Researcher: The target is a thioredoxin family protein from Actinomycetota.

Target sequence: MNAQASPEPAAPAPTGARPPRLAGLEQPGLVFFFDPASGRCRRVEGFLAQVLQRRRNHRTFKLYRVDRDARPELAQRFGIEAVPALAVLEGKQVRARLEEPRGCQDIERFLAPWLH

Starting minibinder sequence: SNAAGTAGLTPAERAAYRATMLPLAQPRMEDLRKEYAASGSREERRELMEMYRETRQQYLDVKAQ

Modeller: Nothing here is measured in an assay; all structures and effects on binding are a model's predictions.

Researcher: The first trial makes the binder replacements T20K, P23N and R28Y. What happens?

Modeller: It ranks far worse, so the starting design remains the parent. All three sit in the binder's helix 2, where T20 rests on target F78, P23 on target R71 and L74, and R28 on target K62 and Y64. R28 also hydrogen-bonds to the target's L63 backbone. The variant cannot be placed reliably, so its contacts are unknown.

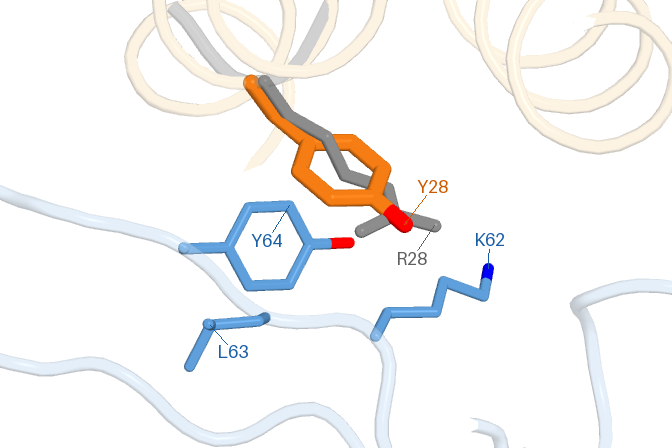
R28Y near target K62, L63 and Y64, overlaid on the parent's pose, with the old side chain gray, the new orange and target residues blue. These views use one predicted model apiece and draw its polar contacts as dashes; only those that persist from model to model count as bonds in the text.

Researcher: What about G5V in helix 1, with A19I and P27Q in helix 2?

Modeller: This ranks far better and becomes the parent. Where alanine only grazed target L74 and R77, I19 packs against R77. Binder V5 has no steady contact, and Q27 just brushes target R65. The pose shifts, bringing binder L24 onto target F78. Added nonpolar packing may explain the gain, though no replacement is isolated.

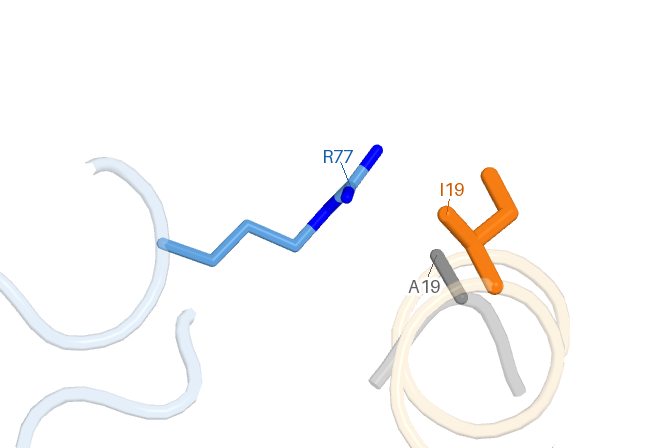
A19I beside target R77.

Researcher: And I19R with A25M, both in helix 2?

Modeller: The pair is predicted to bind better and is carried forward. Position 19 trades packing on target R77 for a backbone hydrogen bond, while bringing two positive charges close. Binder M25, like alanine, hardly reaches target Y64, and binder Q58 loses its hydrogen bond to that tyrosine. These mixed changes don't clearly explain the improvement.

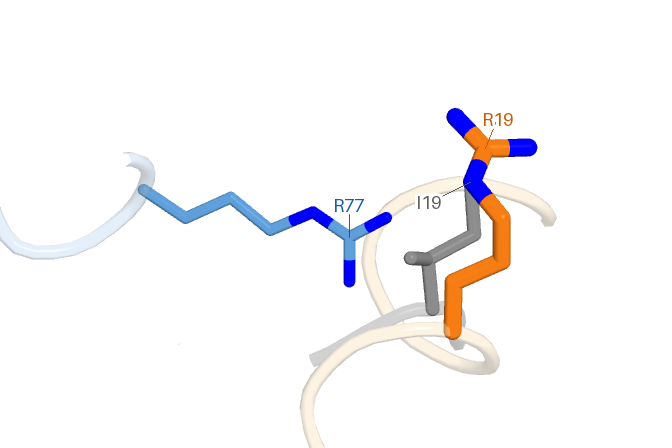
I19R beside target R77.

Researcher: How do T20Q and D31Q fare in that helix?

Modeller: They rank far worse. In the parent, T20 lies against target F78, and D31 lightly touches target R65. The variant has no dependable pose. A longer polar side chain may suit the aromatic patch poorly, but the lost negative charge could also matter.

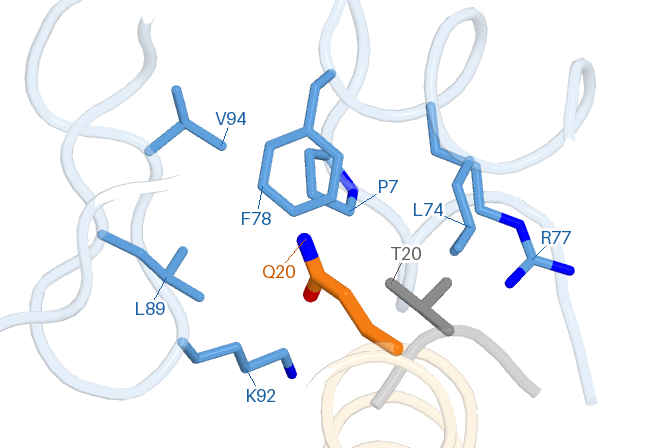
T20Q with nearby target residues, including L74, R77 and F78.

Researcher: Suppose the binder's loop takes L9N and helix 2 takes Q27E?

Modeller: The ranking is essentially unchanged, and the parent stays. Asparagine gives up most of leucine's contact with target K92. Position 27 goes from brushing target R65 to packing and forming a salt bridge with target R71, and binder L24 gains target L74. The gains and loss may cancel.

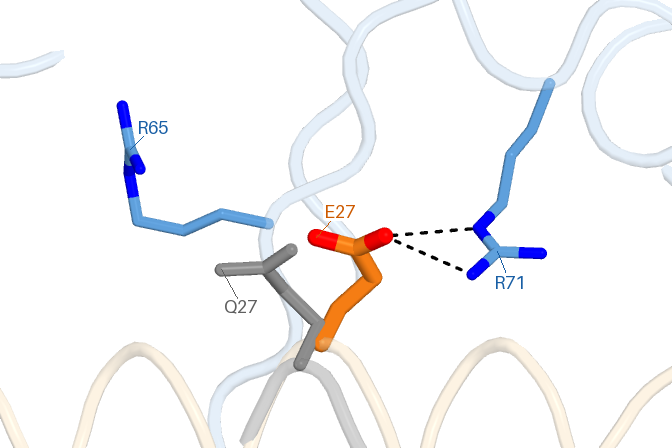
Q27E with target R65 and R71.

Researcher: What comes of V5S, R19A and D31E?

Modeller: Predicted binding is far worse. Binder S5, like valine, only skims the target. A19 loses the backbone hydrogen bond to target R77, along with the close like charge, while E31 turns a faint contact with target R65 into a salt bridge. The contacts don't account for so large a drop.

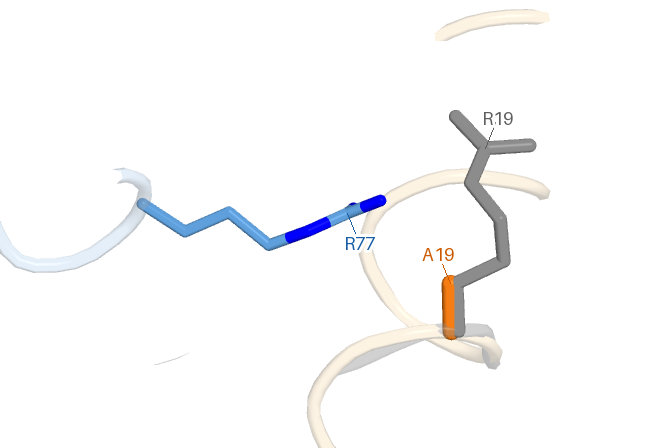
R19A beside target R77.

Researcher: How about R19Y, with M51E and Q58W in helix 3?

Modeller: That ranks far worse too. Binder Y19 packs against target E73 and R77, hydrogen-bonding to E73 instead of R77. E51 exchanges methionine's packing on target R59 for a salt bridge, and W58 reaches target L25. Binder R28, however, loses its packing on target K62. Possibly the new contacts cannot make up for those surrendered.

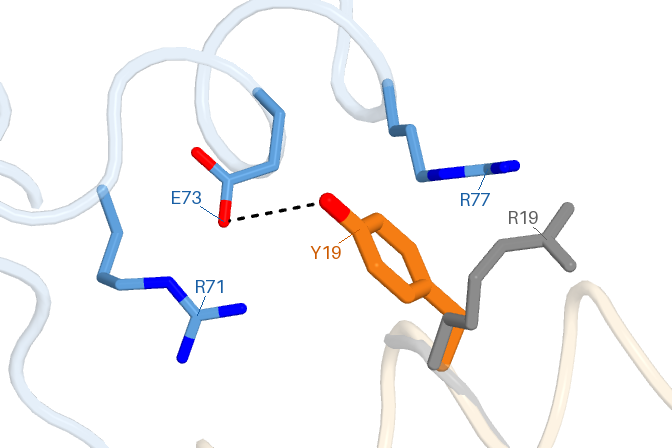
R19Y with target R71, E73 and R77.

Researcher: What do T20Y and Q27V do?

Modeller: They leave the design ranking far worse. Binder Y20 keeps target F78 and adds packing and a hydrogen bond at target R77, while V27 settles on target V66 and R71. But the pose shifts, and binder M21, P23 and M51 come off target L89, R71 and R59, respectively. Local gains seem to cost the wider fit.

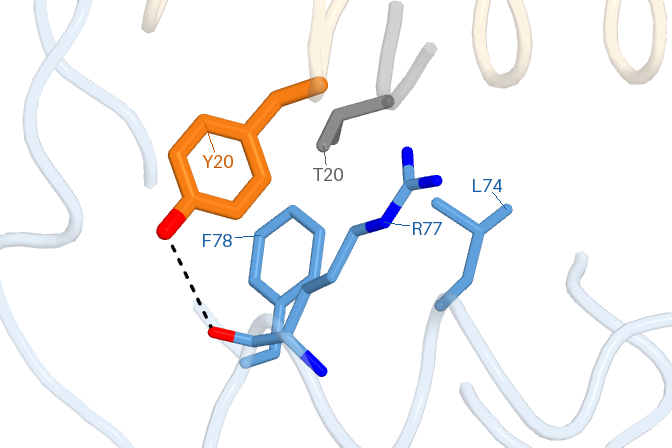
T20Y with target L74, R77 and F78.

Researcher: And T20I together with P23F?

Modeller: The variant is predicted to bind far worse. Position 20 moves from target F78 to L74 and R77, while F23 keeps proline's partners, target R71 and L74. In the shifted pose, binder E50 and E54 form salt bridges with target R59, but binder L9 leaves target K92 and binder L24 leaves target V31. The lost packing may outweigh the new charge pairs.

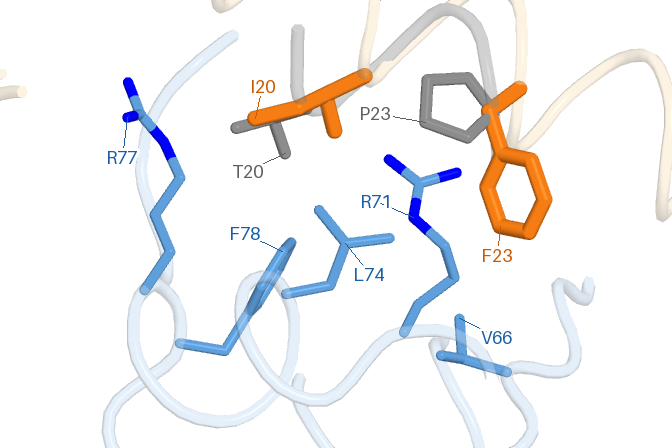
T20I and P23F with target V66, R71, L74, R77 and F78.

Researcher: What if P23I comes with E47G, in helix 3?

Modeller: It ranks about level with the parent, which is retained. Isoleucine covers target R71 and L74 as proline did, and glycine removes only a marginal contact with target R59. Although binder M21 and L24 lose target L89 and F78, respectively, position 23 appears to tolerate this aliphatic side chain.

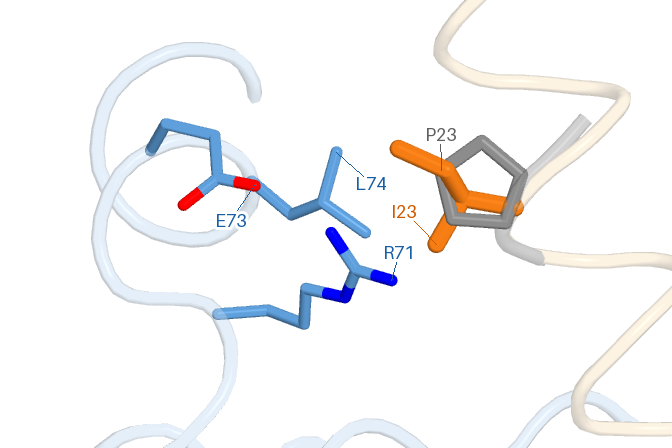
P23I with target R71, E73 and L74.

Researcher: Where do V5S, M25A and Q58L land?

Modeller: About even, so none is kept. Binder S5 gains a backbone hydrogen bond to target K92, while A25 and L58, like their predecessors, only graze the target around Y64 and K62. Binder R19 gains packing on target R77, and M21 loses target L89. Methionine at 25 looks dispensable in this combination.

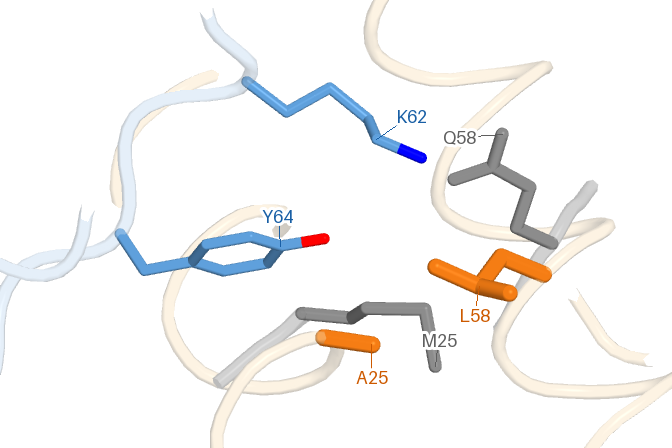
Q58L and M25A with target K62 and Y64.

Researcher: What is the effect of L9Y, R28V and D31V?

Modeller: The design ranks far worse, and it docks differently. Binder position 9 leaves target K92 for R55 and R56. Position 28 abandons target K62, L63 and Y64 for G46 and F47, and the binder's V31 meets target G39, R42 and R43. Valine's side chain cannot reproduce arginine's hydrogen bond, which may help release the original pose.

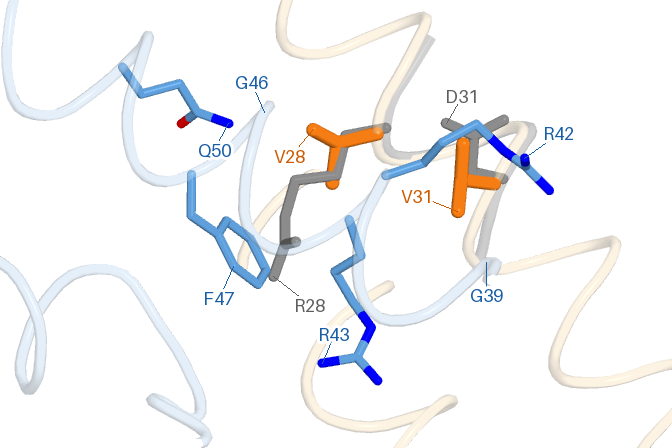
R28V and D31V near target G39, R42, R43, G46 and F47, with the parent overlaid on the new pose.

Researcher: And R19W, T20E and P23R?

Modeller: These rank far worse, with no trustworthy pose. The parent uses these positions to meet target R77, F78, R71 and L74. Plausibly, glutamate is costly to bury beside target F78, and arginine is repelled by target R71, but neither can be separated from the tryptophan's effect.

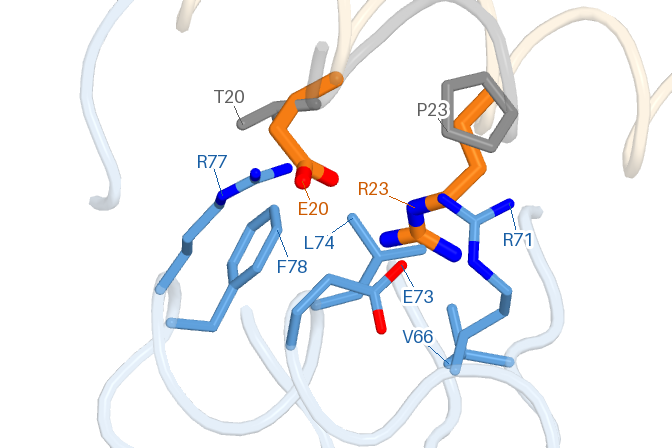
T20E and P23R overlaid on the parent's pose, near target R71, L74, R77 and F78.

Researcher: How does R19A do when paired with R28Q?

Modeller: It is expected to bind far worse. Binder A19 retains just a light touch on target R77. Q28 preserves the hydrogen bond to target L63 and packing on Y64, but loses K62. Binder M51 also leaves target R59, although M21 gains target Y64 and T55 hydrogen-bonds to target K62. Arginine's length at 28 may matter beyond its hydrogen bond.

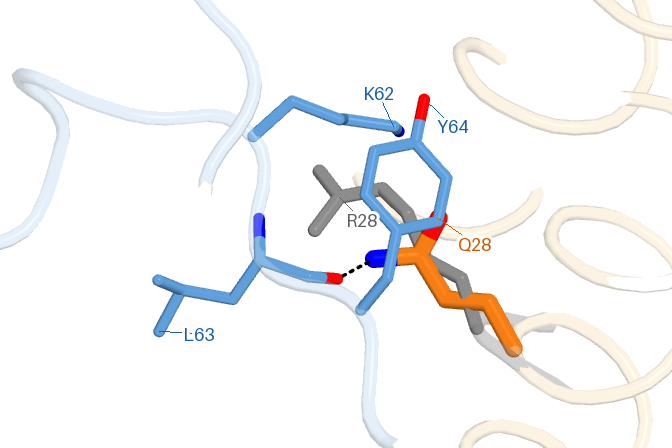
R28Q with target K62, L63 and Y64.

Researcher: What about R19Y, T20V and L24Y, all in helix 2?

Modeller: The trial ranks far worse, and no reliable placement emerges. The parent's R19 meets target R77, T20 meets F78, and L24 nestles among target V31, Y64 and F78. Tyrosine may be too large and polar for leucine's hydrophobic niche, though the other replacements could contribute.

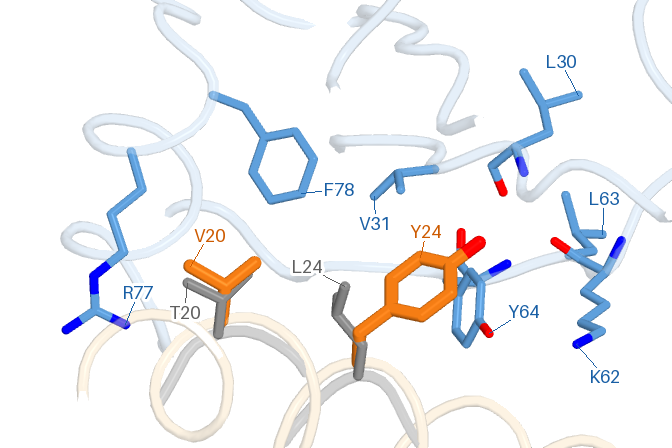
L24Y and T20V overlaid on the parent's pose, near target V31, Y64, R77 and F78.

Researcher: And two methionines, T20M and P23M?

Modeller: Modelled binding is far worse. Binder M20 spreads beyond target F78 onto L74 and R77, while M23 keeps target L74 but loses R71. The pose shifts and binder L9 comes off target K92. As with tyrosine and isoleucine, extra bulk at 20 may displace the helix.

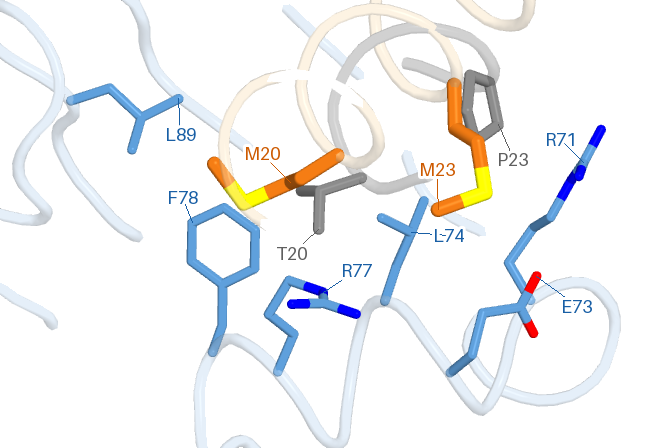
T20M and P23M near target R71, L74, R77 and F78.

Researcher: What happens with R19A and Q58E?

Modeller: This ranks better and becomes the parent. Where glutamine scarcely reached target K62, E58 forms a salt bridge with it. Binder A19 gives up the backbone hydrogen bond to target R77 but removes the close pairing of positive charges. Either change could help. The result also suggests that R19A's companions contributed to its earlier poor showings.

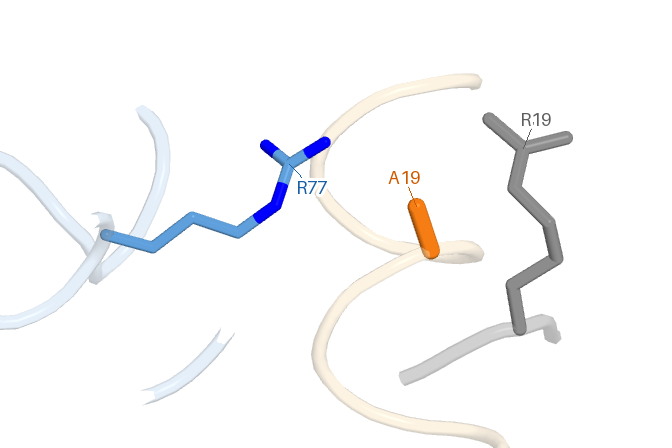
R19A beside target R77.

Researcher: Which design is best overall?

Modeller: That one, which ranks far better than the start and has a confidently predicted interface. It carries G5V, A25M, P27Q and Q58E, with position 19 back at alanine.

Final sequence: SNAAVTAGLTPAERAAYRATMLPLMQQRMEDLRKEYAASGSREERRELMEMYRETRQEYLDVKAQ

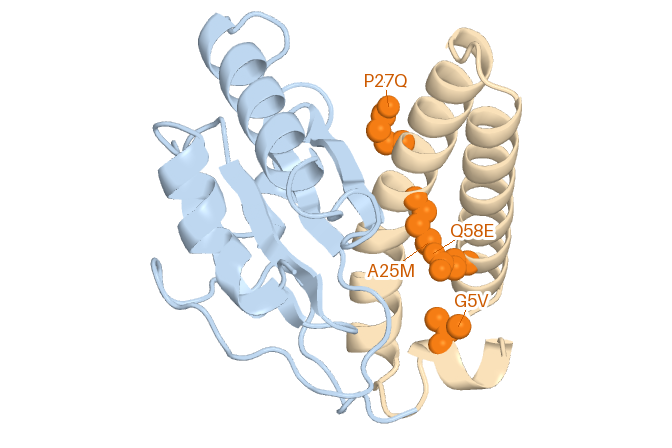
The final complex, with the target pale blue, the binder pale orange and side chains that differ from the start as orange spheres.

Researcher: What does this target want from a binder?

Modeller: The predictions favor a closely fitting helix 2: small threonine at 20 against target F78, methionine at 21 on target L89, proline or perhaps isoleucine at 23 over target R71 and L74, and leucine at 24 among target V31, Y64 and F78. At 28 they favor arginine, which lies along target K62 and Y64 while hydrogen-bonding to the L63 backbone.

Around that core, binder L9 and Y17 pack against target K92, which V5 meets through a backbone hydrogen bond. Helix 3 offers nonpolar M51 to target R59 and acidic E58 to target K62. With that glutamate present, alanine suffices at 19.

The predictions argue against larger or charged residues at 20, tyrosine at 24 and giving up R28. Every trial replacing binder T20, L24, R28 or D31 ranks far worse, though always with other replacements alongside. Even on this positively charged surface, an added salt bridge is no guarantee of better predicted binding, so weigh each new contact against the packing lost elsewhere.